Designing an antibody Fv against an Ssb-like OB fold protein

The target was the single-stranded DNA binding protein Ssb-like OB fold domain-containing protein from Nitrososphaerota.

Target sequence: MFNRIKLSEAEIPISQVQNQRNKINTRGTLKSKGEVRNVNMRAGGTIDVCDAVLSDDSGEIKLTLWGEDIAKVKEGDTIVIKNGYTNSFKGEVSLTKGKFGEMTVNP

Starting Fv, with each chain numbered sequentially: VH: EVQLQQSGPELVKPGASVKMSCKASGYLFPYYSIHWNKQSHGKSLEWIGYIFVALEIEGYNHKFKGKATLTVDKSSSTAYMDVRTLTSEDSAVYYCGRSNSDALDYWGQGTTLTVSS VL: DVLMTQTPLSLPVSLGDQASISCRSSQTLVDSKGNNQLEWYLQKPGQSPKLLIYKASNRASGVPDRFSGSGSGTDFTLKISRVEAEDLGVYYCFQVLKRPGTFGGGTKLEIK

No measurements were involved: every structure and effect described here was predicted.

1. The first variant changed heavy tyrosine 50 to glycine and heavy aspartate 102 to glutamine. Tyr50 had rested against target Ala43 and Gly44, while Asp102 had grazed target Arg42. Predicted binding seemed weaker than for the starting design, which remained the current lead. No reliable pose emerged, but losing the ring may have removed useful packing.

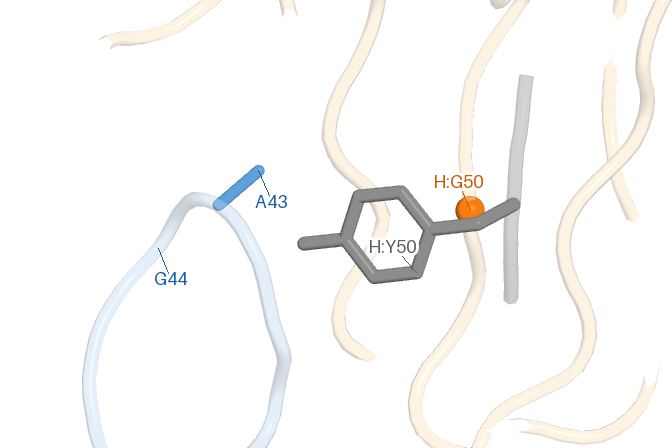
Heavy tyrosine 50 to glycine near target Ala43 and Gly44, with the old residue gray, the new one orange and the target's residues blue. In every panel, a dashed line is a polar contact in that particular model; only those that persist from model to model count as bonds in the text.

2. Heavy histidine 35 to glutamate was paired with heavy aspartate 102 to glutamine. Both old residues had lightly touched target Arg42, and His35 also target Ala43. Computed affinity turned out lower, and the placement was uncertain. The glutamine, shared with the first variant, was a possible cause.

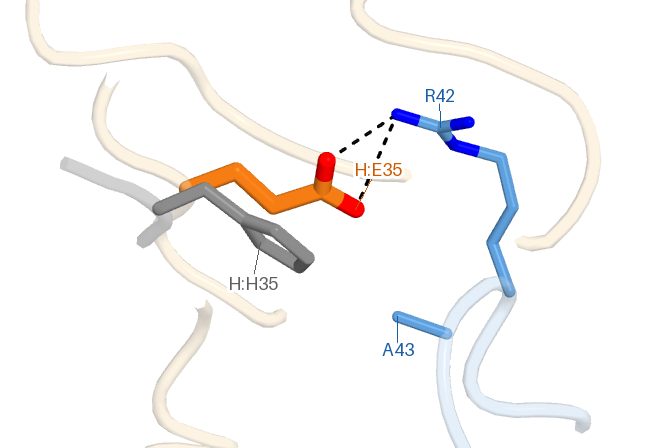
Heavy histidine 35 to glutamate, beside target Arg42 and Ala43.

3. Three heavy substitutions came together: tyrosine 27 to lysine, serine 101 to asparagine and aspartate 102 to tyrosine. Tyr27 had brushed target Phe89, Ser101 had lain against target Asn40, and Asp102 had grazed target Arg42. Per the model, binding moved upward, and this became the current lead. Tyr102 made a backbone hydrogen bond to target Arg42, a plausible contributor, while Lys27 and Asn101 made only glancing contacts. Heavy Phe29 replaced heavy Leu28 against target Phe89, and heavy Tyr31 lost its hydrogen bond to target Asp51.

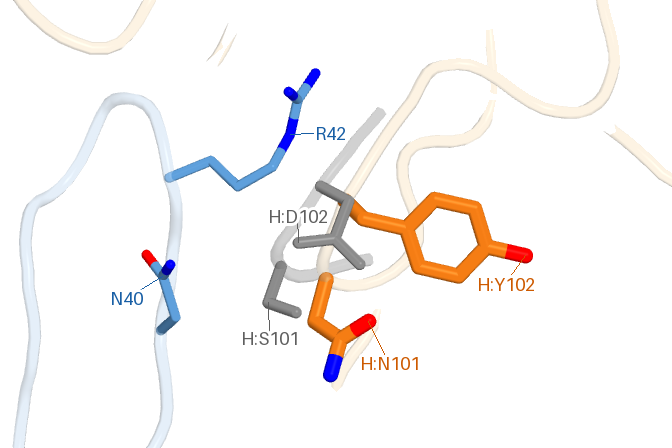
Heavy serine 101 to asparagine and aspartate 102 to tyrosine, with target Asn40 and Arg42.

4. The heavy chain next took histidine 35 to tryptophan, tyrosine 102 to glutamate and alanine 103 to glutamine. All three old residues had bordered target Arg42, Tyr102 through its backbone hydrogen bond. Predicted binding suffered badly, with no dependable pose. Larger side chains at 35 and 103 may have crowded the arginine.

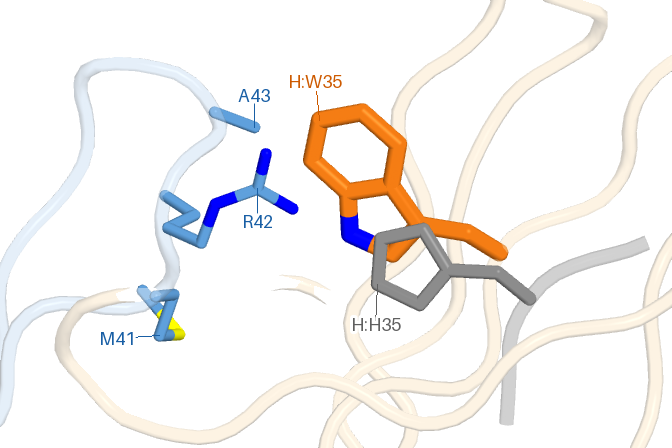
Heavy histidine 35 to tryptophan, with target Met41, Arg42 and Ala43.

5. Heavy phenylalanine 52 to valine accompanied heavy tyrosine 102 to asparagine. Phe52 had nestled among target Val39, Met41 and Trp66, and Tyr102 had bonded to target Arg42. The prediction flagged a large drop in affinity and gave no trustworthy pose. Valine was perhaps too small to cover that hydrophobic patch.

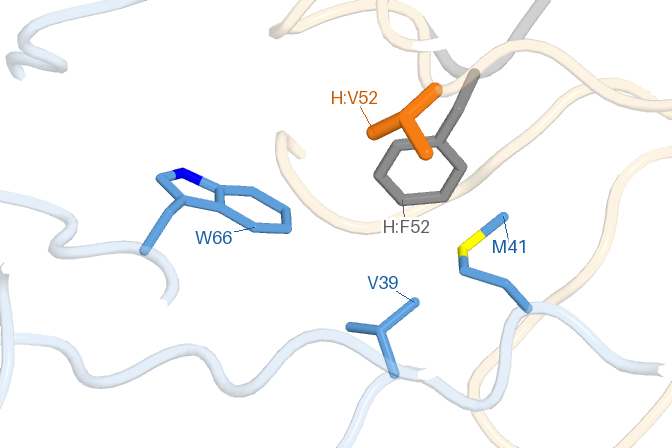
Heavy phenylalanine 52 to valine, with target Val39, Met41 and Trp66.

6. Heavy histidine 35 to glutamate returned, now with heavy isoleucine 57 to lysine. His35 had skimmed target Arg42 and Ala43, whereas Ile57 had no consistent contact. The pair likely favored complex formation in the model, and this became the current lead. Glu35 formed a salt bridge with target Arg42, and Lys57 grazed target Gly44. Heavy Tyr102 lost its backbone bond, and light Arg99 its packing against target Ala43. Charge pairing plausibly helped, but the same glutamate had appeared in the weaker variant 2, so the accompanying residues evidently mattered.

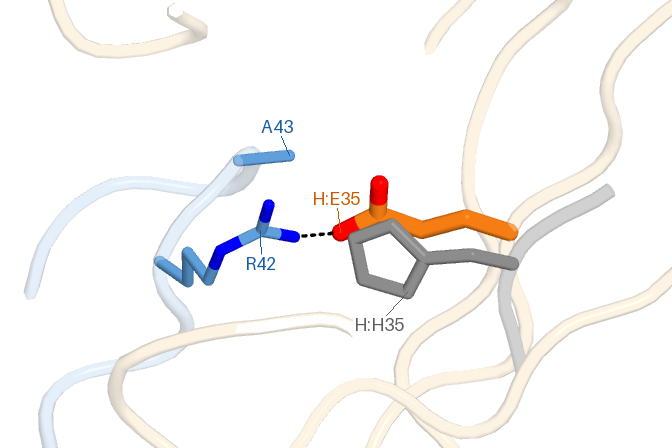
Heavy histidine 35 to glutamate, with target Arg42 and Ala43.

7. Heavy serine 99 to glutamate came with heavy asparagine 101 to aspartate. Ser99 had hydrogen-bonded to target Arg42, and Asn101 had brushed target Asn40 and Arg42. Modelled binding seemed far weaker than for the current lead, and no clear pose resulted. With heavy Glu35 and light Glu39 already at the arginine, further acids may have repelled their neighbors.

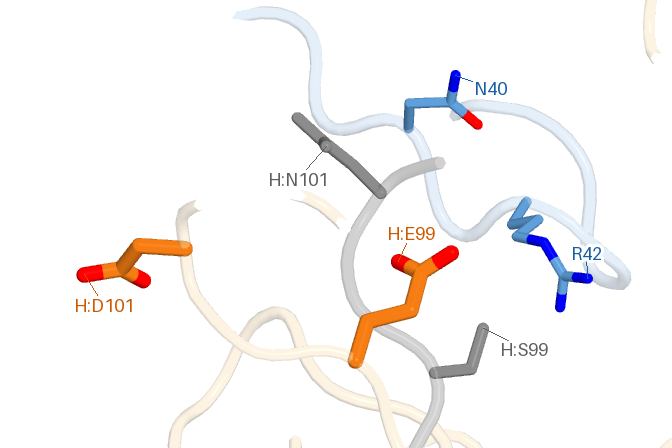
Heavy serine 99 to glutamate and asparagine 101 to aspartate, overlaid on the earlier design's pose, with target Asn40 and Arg42.

8. This variant changed heavy tyrosine 31 to leucine and heavy alanine 54 to serine. Both old residues had leaned on target Trp66; Tyr31 had also hydrogen-bonded to target Arg37, and Ala54 had a backbone bond to target Tyr85. Predicted affinity turned out much lower. Both replacements still met Trp66, but the two bonds vanished, and Leu31 took over target Val39 from heavy Phe52. The lost bonds, or a polar serine against the tryptophan, could have been responsible.

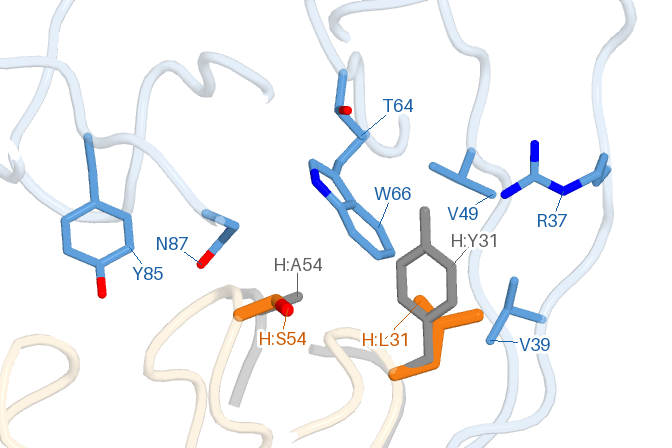
Heavy tyrosine 31 to leucine and alanine 54 to serine, with target residues including Arg37, Val39, Trp66 and Tyr85.

9. Heavy proline 30 to serine was combined with heavy glutamate 58 to lysine. Pro30 had sat against target Phe89, and Glu58 had formed a salt bridge with target Lys99. Per the model, binding moved sharply downward. No pose was reliable, though reversing the charge probably turned attraction into repulsion.

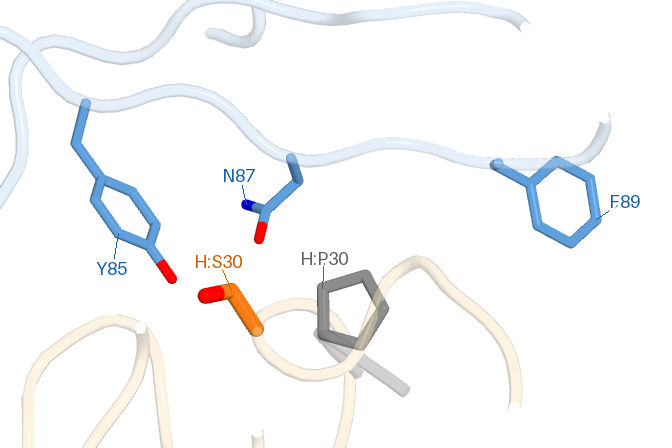
Heavy proline 30 to serine, with target Tyr85, Asn87 and Phe89.

10. The substitutions were heavy tyrosine 50 to valine, heavy glutamate 56 to arginine and light phenylalanine 94 to valine. Tyr50 had covered target Ala43 and Gly44, Glu56 had a backbone hydrogen bond to target Lys99, and Phe94 had just reached target Arg42. Computed binding suffered greatly, leaving the placement unresolved. Lost ring packing and a positive charge near the lysine were both plausible causes.

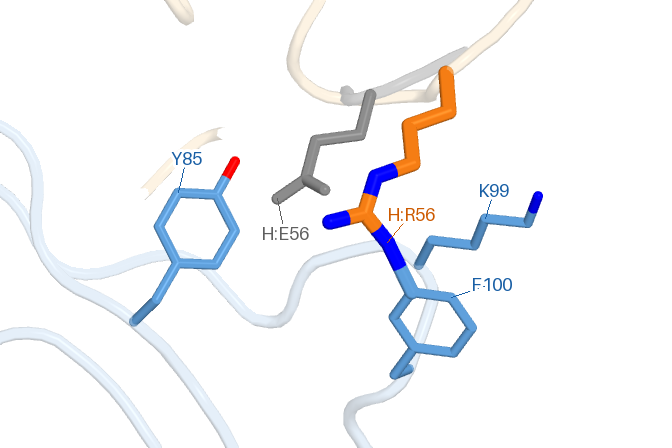
Heavy glutamate 56 to arginine, with target Tyr85, Lys99 and Phe100.

11. Heavy phenylalanine 29 to serine joined heavy alanine 54 to valine. Phe29 had pressed against target Phe89, while Ala54 had touched target Trp66 and made a backbone bond to target Tyr85. The prediction flagged higher affinity, making this the current lead. Ser29 only grazed Phe89, and Val54 stayed against Trp66 without the backbone bond. The contacts did not explain the gain, although a somewhat larger nonpolar group may have suited the tryptophan.

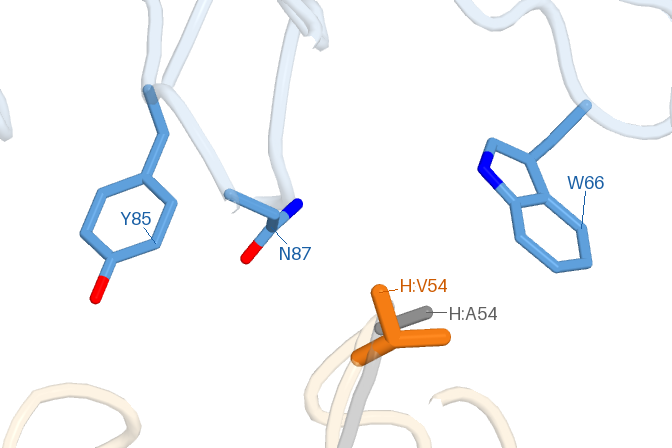
Heavy alanine 54 to valine, with target Trp66, Tyr85 and Asn87.

12. Heavy tyrosine 50 to threonine came with heavy leucine 55 to phenylalanine. Tyr50 had lain over target Ala43 and Gly44, and Leu55 against target Ile47 and Trp66. The pair was predicted to disfavor complex formation strongly, and gave no convincing pose. Threonine may have left a gap, or the rigid phenylalanine may have fitted poorly.

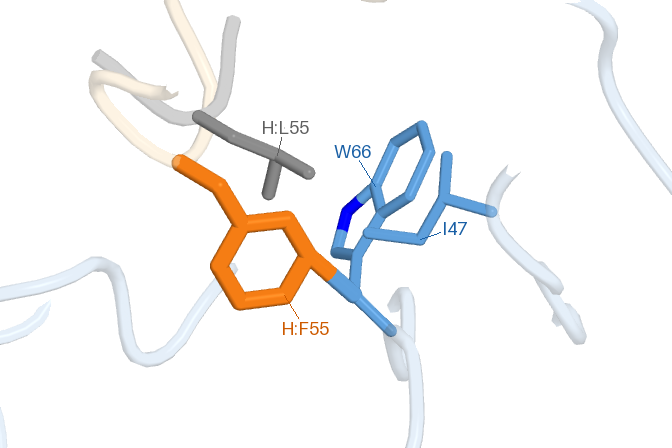
Heavy leucine 55 to phenylalanine, with target Ile47 and Trp66.

13. Heavy phenylalanine 52 to serine was tried with light valine 96 to glutamine. Phe52 had contacted target Met41 and Trp66, and Val96 target Arg42 and Ala43. Predicted binding seemed far weaker than for the current lead. The pose was uncertain, but polar groups probably served these packing sites poorly. As in variant 5, losing the ring at 52 accompanied a large fall.

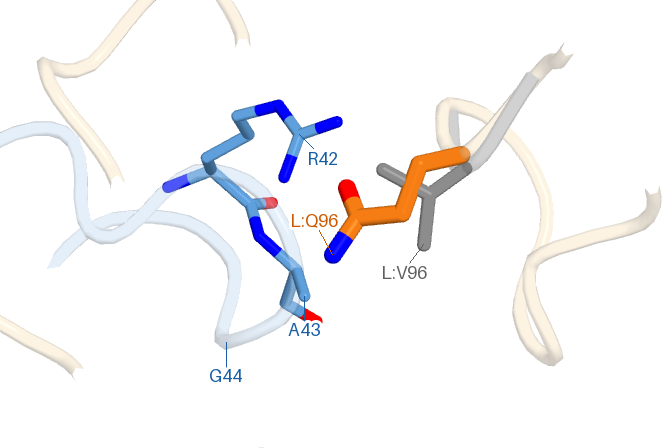
Light valine 96 to glutamine, overlaid on the earlier design's pose, with target Arg42, Ala43 and Gly44.

14. Next came heavy valine 54 to glutamine and light valine 96 to tyrosine. Val54 had rested on target Trp66, and Val96 on target Arg42 and Ala43. Computed affinity turned out lower. Gln54 kept the tryptophan contact and added a hydrogen bond to target Asn87. Tyr96 packed only against Arg42, which lost its hydrogen bond from heavy Ser99. Disturbance around the arginine may have outweighed the new bond.

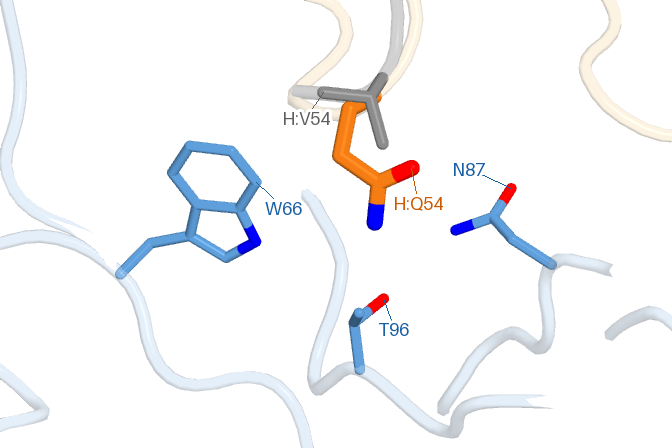
Heavy valine 54 to glutamine, with target Trp66, Asn87 and Thr96.

15. Heavy tyrosine 50 to aspartate accompanied heavy glutamate 56 to aspartate. Tyr50 had covered target Ala43 and Gly44, and Glu56 had held target Lys99 through packing and a backbone hydrogen bond. Per the model, binding moved steeply downward. Asp56 preserved both interactions, but Asp50 made no lasting contact. Heavy Tyr31, Trp47 and Ser99 lost their respective interactions with target Val39, Ala43 and Arg42, though heavy Ser29 settled against target Phe89. Removing the ring may have loosened the wider interface.

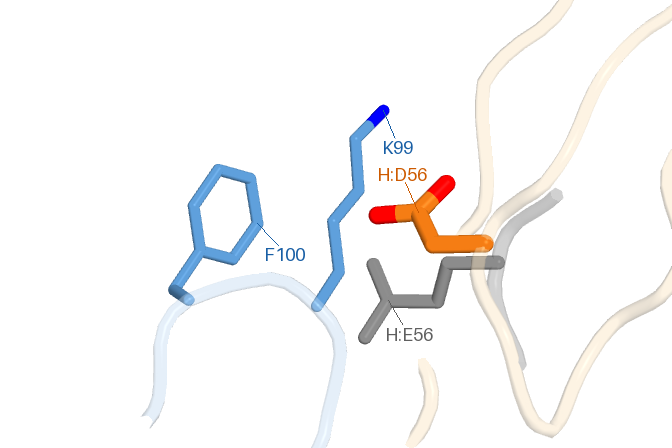
Heavy glutamate 56 to aspartate, with target Lys99 and Phe100.

16. Heavy glutamate 56 to aspartate was then paired with light arginine 99 to phenylalanine. Glu56 had engaged target Lys99, and Arg99 had hydrogen-bonded to the backbone of target Ala43. Predicted binding was essentially unaffected, and the current lead was retained. Asp56 kept its lysine contacts, Phe99 only brushed Ala43, and heavy Val54 gained packing against target Tyr85. This apparent tolerance of Asp56 pointed to heavy Asp50 as the likelier problem in variant 15.

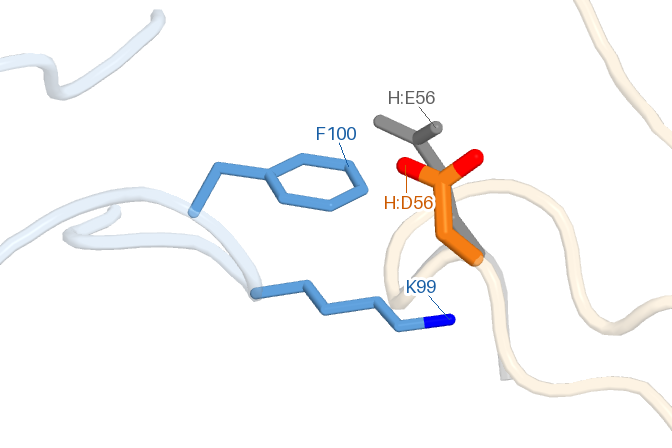
Heavy glutamate 56 to aspartate, beside target Lys99 and Phe100.

The best design overall was variant 11, which also carried the substitutions of variants 3 and 6. Its heavy chain had gained Lys27, Ser29, Glu35, Val54, Lys57, Asn101 and Tyr102, and its light chain was unchanged. It was predicted to bind far better than the start, with moderate confidence in the interface.

Final Fv: VH: EVQLQQSGPELVKPGASVKMSCKASGKLSPYYSIEWNKQSHGKSLEWIGYIFVVLEKEGYNHKFKGKATLTVDKSSSTAYMDVRTLTSEDSAVYYCGRSNNYALDYWGQGTTLTVSS VL: DVLMTQTPLSLPVSLGDQASISCRSSQTLVDSKGNNQLEWYLQKPGQSPKLLIYKASNRASGVPDRFSGSGSGTDFTLKISRVEAEDLGVYYCFQVLKRPGTFGGGTKLEIK

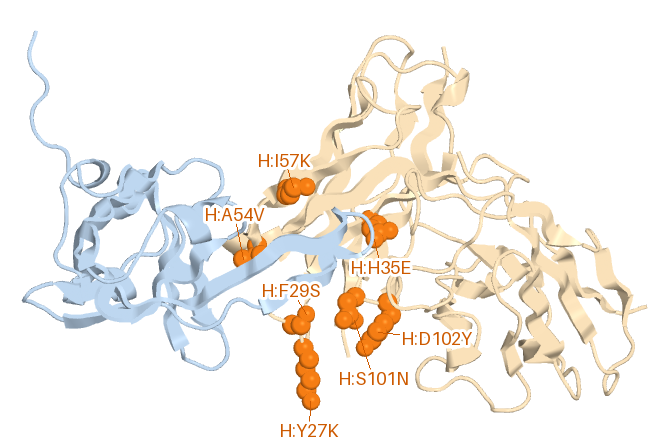
The whole final complex, with the target pale blue, the binder pale orange and the side chains that differ from the start as orange spheres.

The predictions favored aromatic and nonpolar cover for target Val39, Met41, Ile47 and Trp66, supplied by heavy Tyr31, Phe52, Val54 and Leu55. They also favored heavy Tyr50 over target Ala43 and Gly44, where tiny side chains let a flat ring lie close. At target Arg42, they preferred salt bridges from heavy Glu35 and light Glu39, a hydrogen bond from the small heavy Ser99, and compact packing from light Val96. Every improved lead carried heavy Tyr102. Target Lys99 was best matched by an acid at heavy 58, with either glutamate or aspartate at heavy 56, while heavy Pro30 covered target Phe89.

The predictions disfavored variants that removed the rings at heavy 31, 50 or 52, made heavy 54 polar, put positive charge at heavy 56 or 58, or crowded the finished site around target Arg42 with more bulk or acid. Because substitutions always came in groups, each preference for a single position remained an inference.